# A nanobody against a tail assembly chaperone E/41/14-like protein

## The starting design

The target is a tail assembly chaperone E/41/14-like protein from Pseudomonadota, possibly a single domain of it, and the binder is a nanobody (VHH). All structures and binding outcomes here come from computational prediction, and none has been measured.

Target sequence: MTTPTSKTIMLDTPIKRGQQTINEVTVRKPNAGELRGLSLSSLLTLDVNELGKLLPRITTPILHEPDIQQLDPADLVELGTGAISFFVKKDKQEALSPTA

Starting nanobody: QVQLVESGGGSVQAGGSLRLSCAASGVTGRLVSMGWFRQAPGKQREFVAAIYIRIDGTYYADSVKGRFTITRDNAKNTMYLQMDSLKPEDTAVYYCNAVSYSSSSRVRKYWGQGTQVTVSS

Computed backbone of the complex, before any changes:
């Protein structure tokens, strides 16, 4: 069984690009070269400018930087979180309750 | 308006432990992530750790892996950073960070005021 290397995200607000309408976007796992020159800390905080550099490298259909700048906030979060999900480790520990 | 209030900072000797808390209030949108950054004197602010709520995932900077643990209490919108095996290099102001979005048209980042952590040798 292989680990998934892409995720398909349905856009809440389709992107219109000339006569083209984009309703869904597949985000794939970036390789190390595709992360070159990017601020990981900015990506980890869902910075729209940094996502505008990464997402064109890893989306199908390709989302260009202007498309990303105009995304609905929910769609930006879904695409950005999808990209980040390949970096983060899923911790099986439940959230700890605070003492008190 | 979202407000982030850090607590739990202080002074400890090397090898000691501290637990930071960050309470989020006024959250009217959807919280995407919460995390910690730190800034030592004369240095740039650097990432420490984050929780990504929708995917239940965590990420740690290499310098703190194995020593720091980030957790969240969903019921209280409170995030914790357990800091063990502290080193003088961990001395910094620690800032809570949150990322959210709402019915407005943009993703927003929020920062706390910071809490000082001092680790003496």

Residues are numbered sequentially along each chain, not by an antibody scheme.

The nanobody uses all three CDRs and part of its framework. Framework residues Phe37 and Phe47 rest on target Thr45 and Leu44 respectively, near the end of a helix. CDR2 spreads across the target from Leu44 to the helical stretch around Thr81 and the loop at Lys89. Val32 of CDR1 lies against target Leu46 and Val77, while CDR3 reaches Thr45 through Asp47 and the patch around Pro73.

Each variant is built on the baseline, the best design up to that point, and compared with it.

## Binder loops facing the target's helices

Ile55Pro, in CDR2, decreases predicted affinity. Proline lies against target Thr81 and Ser85 just as isoleucine does, so the contacts alone do not explain the loss. Its ring restricts the backbone and offers less hydrophobic reach, either of which may matter. Ile55 stays.

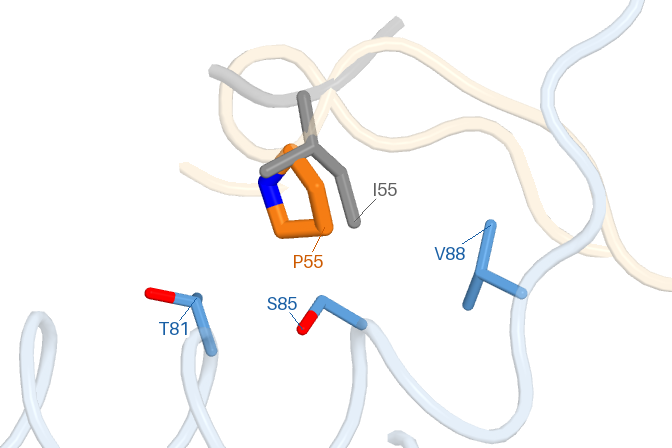
Ile55Pro beside target Thr81, Ser85 and Val88, with the old side chain gray, the new one orange and target residues blue. Only one of the repeated predictions is pictured each time, with dashes for its possible hydrogen bonds; the text counts only contacts that most of the models share.

Val32Trp, in CDR1, increases predicted affinity. Valine touches target Leu46 and Val77. Tryptophan gives up Val77 but spans Leu44, Thr45, Leu46 and Ile84 and hydrogen bonds to Thr81. Binder Val107 also settles against Leu46, while Ile55 loses Thr81 and Tyr101 loses Pro73 and Ala74. The indole probably fills a hydrophobic space that valine leaves open, with its NH suited to the threonine hydroxyl. Trp32 enters the baseline.

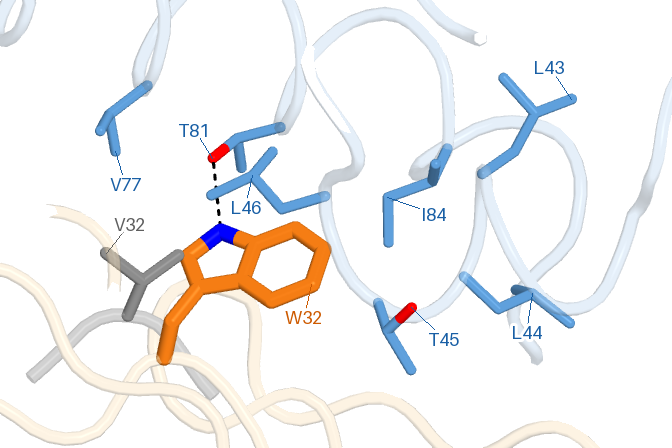
Val32Trp among target Leu43, Leu44, Thr45, Leu46, Val77, Thr81 and Ile84.

Ser105Thr, in CDR3, is predicted to be tolerated, with no clear gain. Both residues only graze target Pro73, so the added methyl group seems to find little to bury. The baseline keeps serine.

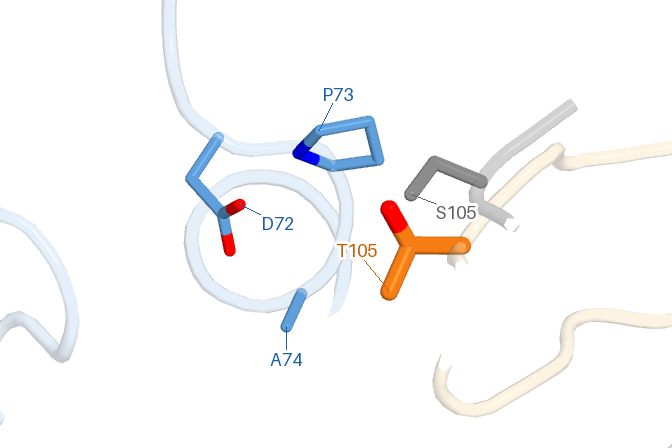
Ser105Thr near target Asp72, Pro73 and Ala74.

## CDR2 beside the Lys89 loop, and CDR1 near Leu44

Gly57Arg, in CDR2, scores below the baseline. Glycine sits lightly beside target Val88, Lys89 and Lys90, whereas arginine presses against them and hydrogen bonds to the Val88 backbone. Binder Lys109 gains packing on Asp47, but Thr58 loses its backbone hydrogen bond with target Lys89, and Tyr52 leaves Ile84. A positive charge beside lysines, together with the broken backbone pairing, plausibly outweighs the new contacts.

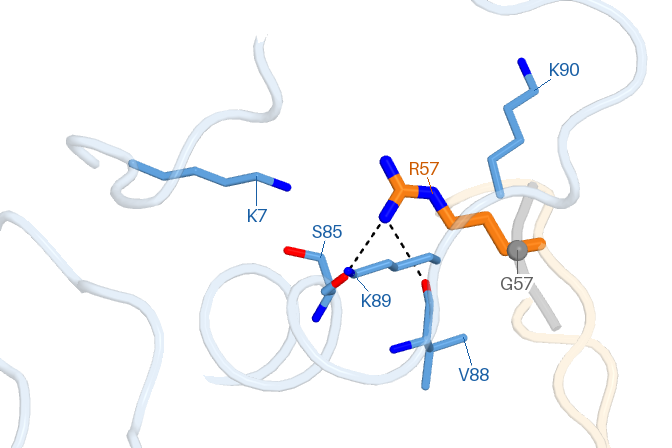
Gly57Arg with target Lys7, Ser85, Val88, Lys89 and Lys90.

With Ser33Met, in CDR1, predicted affinity is essentially unchanged. Serine skims target Leu44, and methionine skims Thr45 as well without settling against either. The extra hydrophobic length apparently goes unused, and Ser33 remains.

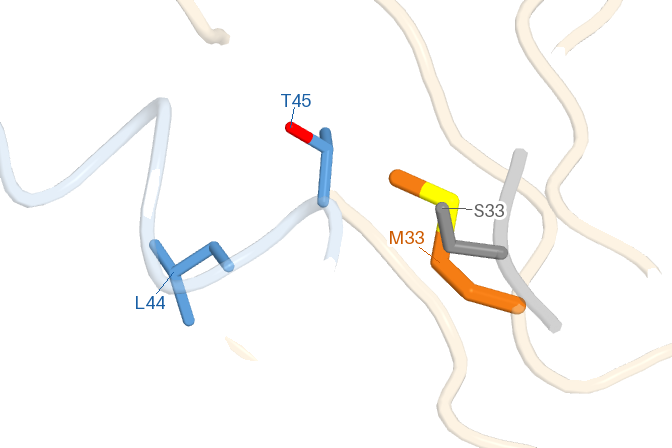
Ser33Met next to target Leu44 and Thr45.

Gly57Glu scores level with the baseline. Glutamate makes firmer contact with target Val88 and Lys89 than glycine does, and binder Lys109 gains packing on Asp47. However, the pose shifts: Trp32 comes away from target Leu44, Tyr52 from Ile84 and Ile55 from Val88. Unlike arginine, glutamate preserves the Thr58 backbone bond, and its charge may suit the lysines better, though it forms no salt bridge. Gly57 is retained.

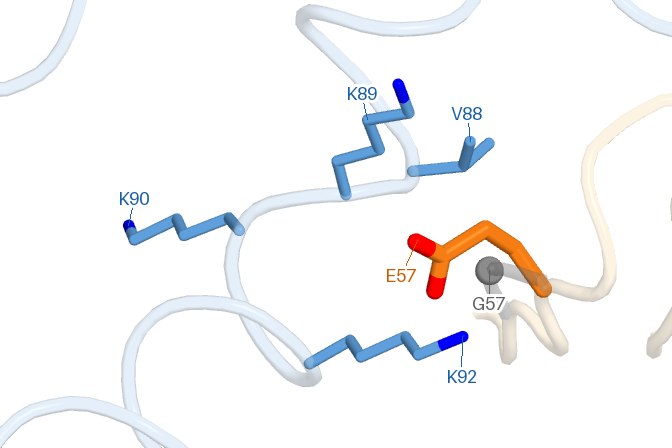
Gly57Glu beside target Val88, Lys89, Lys90 and Lys92.

Asp56Gly, also in CDR2, is predicted to be advantageous. The position keeps its backbone hydrogen bond with target Asp91, while neighbouring Ile55 gains Thr81, Ile84 and Lys90. In exchange, Trp32 loses target Leu44 and Thr45, and Tyr52 loses Ile84. Glycine's flexibility may let the loop seat Ile55 more fully, and removing a negative charge near Asp91 could also help. The baseline now carries Trp32 and Gly56.

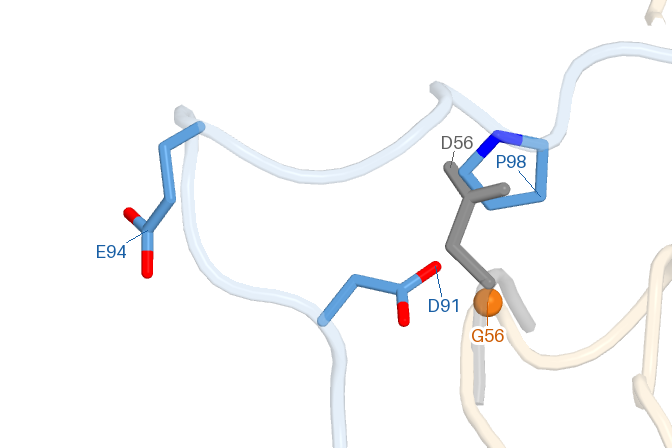
Asp56Gly near target Asp91, Glu94 and Pro98.

Ile55Val makes the modelled interface deteriorate. Isoleucine now touches target Thr81, Ile84, Ser85, Val88 and Lys90, of which valine holds only Ser85 and Val88. Binder Tyr52 picks up Ile84 and Arg54 picks up Thr81, apparently without compensating. Together with the proline result, this suggests that the site needs isoleucine's reach.

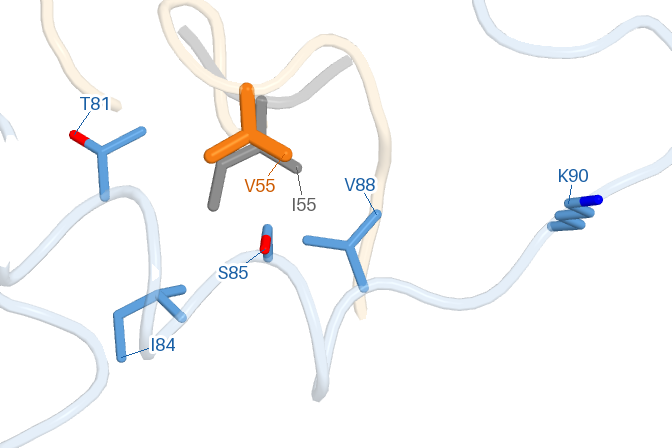
Ile55Val against target Thr81, Ile84, Ser85, Val88 and Lys90.

## The CDR1 periphery and the Leu44–Thr45 patch

Arg30Glu, in CDR1, sharply decreases predicted affinity. Neither residue makes a stable contact with the target, and the only loss elsewhere is the packing of binder Lys109 on target Asp47. That does not account for so large a drop. Charge reversal might act through longer-range electrostatics or the shape of CDR1, but this is conjecture. Arg30 stays.

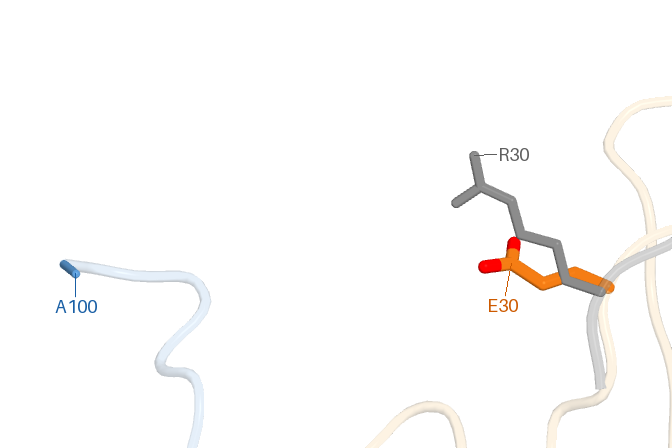
Arg30Glu shown with target Ala100.

Val99Tyr, in CDR3, is predicted to be severely damaging. Valine fits against target Thr45, but with tyrosine the complex cannot be placed reliably, so no new contacts can be assigned. An aromatic ring may simply be too large for this space.

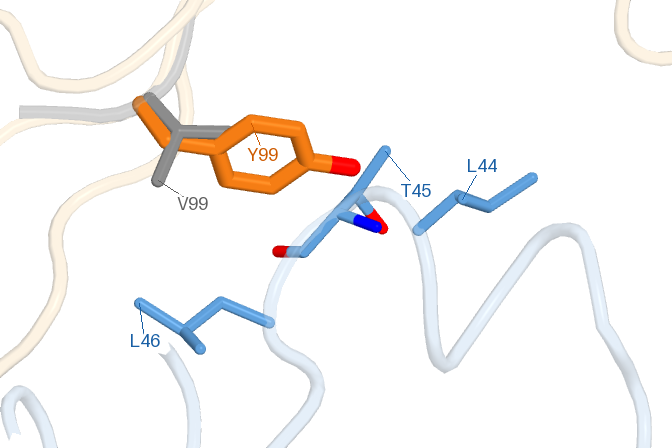
Val99Tyr laid onto the earlier design's pose, with target Leu44, Thr45 and Leu46.

Tyr52Pro, in CDR2, scores far below the baseline. Tyrosine hydrogen bonds to the target Leu44 backbone and lies against Leu44 and Val88, whereas proline retains only the Leu44 packing. The pose moves, with Ile55 losing target Thr81 and Lys90, and Thr58 losing its bond to Lys89. Binder Ser33 takes over a hydrogen bond to the Leu44 backbone, Trp32 reaches Leu44 and Arg54 reaches Thr81. These seem poor replacements for a side chain that bridges separate parts of the target.

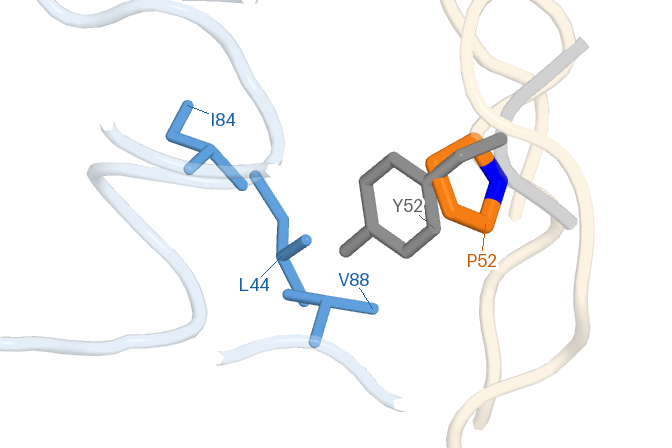
Tyr52Pro with target Leu44, Ile84 and Val88.

With Tyr52Met, the modelled interface deteriorates badly. Methionine likewise touches only target Leu44, and the nanobody shifts. Trp32 trades its hydrogen bond with Thr81 for one to the Leu44 backbone, though it still leans on Thr81. Framework Phe37 and Phe47 lose Thr45 and Leu44. Since a flexible hydrophobic residue also falls short, the site probably needs tyrosine's ring, its hydroxyl or both. Tyr52 is kept.

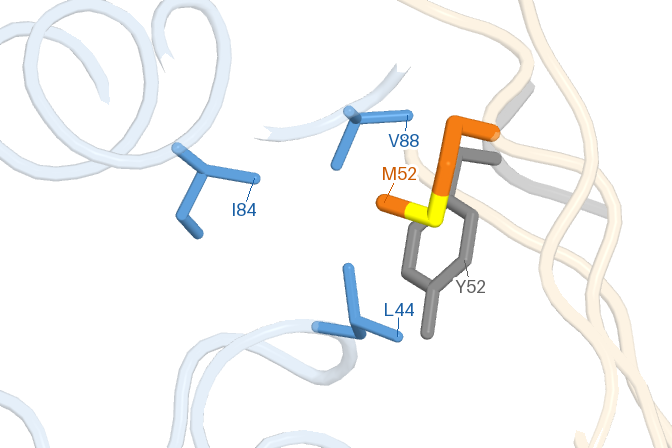
Tyr52Met with target Leu44, Ile84 and Val88.

## Polar contacts and the packing beside them

Predicted affinity decreases with Thr58Lys, in CDR2. The backbone hydrogen bond with target Lys89 survives, leaving no contact change to explain the result. Threonine's branched side chain may favor an extended backbone, or the added positive charge may sit poorly beside the lysine-rich loop. Thr58 remains.

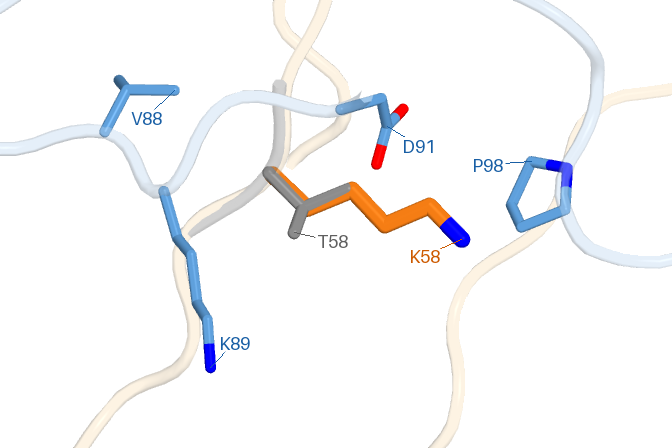
Thr58Lys near target Val88, Lys89, Asp91 and Pro98.

Val99Phe greatly decreases predicted affinity. In place of valine's contact with target Thr45, the prediction again offers no dependable binding arrangement. Phenylalanine lacks tyrosine's hydroxyl, so ring bulk is the likelier problem in both variants. The baseline keeps Val99.

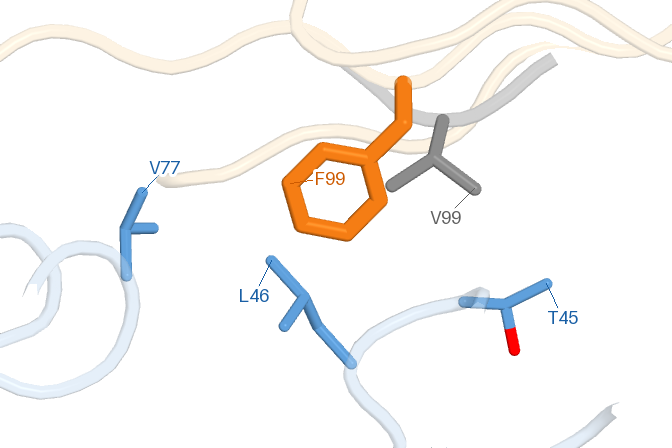
Val99Phe with target Thr45, Leu46 and Val77.

Arg54Tyr, in CDR2, is predicted to be damaging. Arginine forms a salt bridge with target Glu78. Tyrosine hydrogen bonds to that glutamate and lies against it and Thr81, yet the added packing appears to be worth less than the charge pair. Arg54 stays.

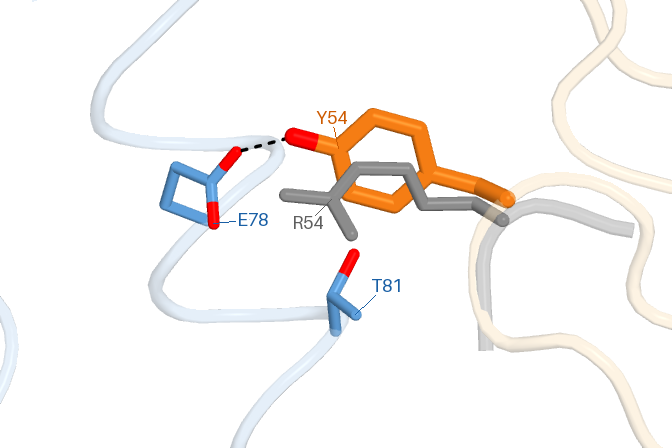
Arg54Tyr facing target Glu78 and Thr81.

Gly56Ser scores below the baseline. The backbone hydrogen bond with target Asp91 persists, and the contacts give no reason for the decline. Because glycine outperforms both aspartate and neutral serine, backbone freedom or lack of room is a likelier explanation than charge alone. Gly56 is retained.

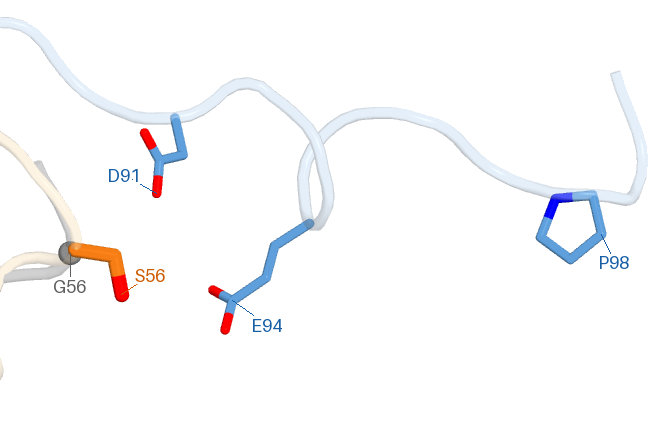
Gly56Ser near target Asp91, Glu94 and Pro98.

Under Lys109Arg, in CDR3, the modelled interface deteriorates. Lysine hydrogen bonds to both the backbone and side chain of target Thr45, rests on Thr45 and Asp47, and forms a salt bridge with Asp47. Arginine makes only hydrogen bonds to the Thr45 and Leu46 backbone. The charge is the same, so the broader guanidinium group probably fails to fit where lysine's compact amine does. Lys109 stays.

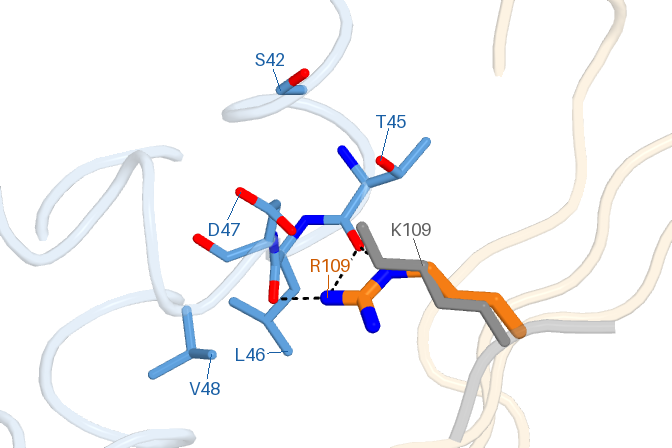
Lys109Arg with target Ser42, Thr45, Leu46, Asp47 and Val48.

## The resulting complex

The best design is Val32Trp/Asp56Gly. Its predicted binding is far better than that of the starting nanobody, and its modelled interface carries moderate confidence.

Final nanobody: QVQLVESGGGSVQAGGSLRLSCAASGVTGRLWSMGWFRQAPGKQREFVAAIYIRIGGTYYADSVKGRFTITRDNAKNTMYLQMDSLKPEDTAVYYCNAVSYSSSSRVRKYWGQGTQVTVSS

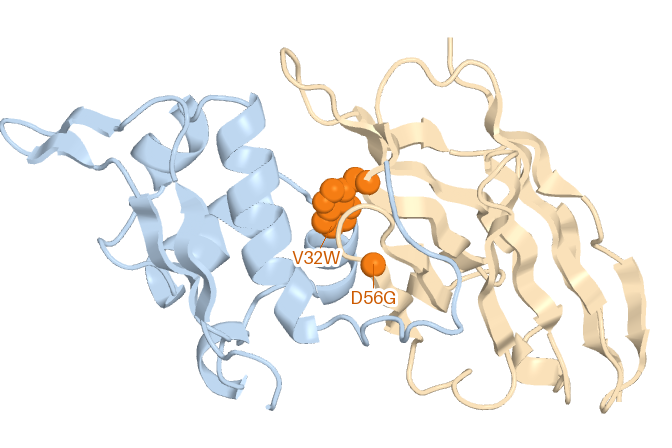
The whole final complex, with the target pale blue, the binder pale orange and the side chains that differ from the start as orange spheres.

## What this target wants from a binder

The predictions favor shaped hydrophobic packing around target Leu44, Thr45, Leu46, Ile84 and Val88. On the binder, that means tryptophan at 32, which also hydrogen bonds to Thr81, tyrosine at 52 to link the Leu44 backbone with Val88, and isoleucine at 55 along the helix. Position 99 favors compact valine against Thr45. Binder Phe37, Phe47, Tyr59, Tyr101 and Val107 add packing, but their preferences are untested.

They also favor specific polar partners: binder Arg54 for target Glu78, and binder Lys109 for Thr45 and Asp47. CDR2 pairs with the target backbone at Asp91 and Lys89, and does best with glycine at 56 and threonine at 58.

The changes to avoid, by these predictions, are aromatic rings at binder position 99, proline or methionine at 52, smaller residues at 55, and added positive charge at 57 or 58. Glutamate at 30 is strongly disfavored despite having no stable target contact. Methionine at 33, glutamate at 57 and threonine at 105 are predicted to be tolerated but bring no clear benefit.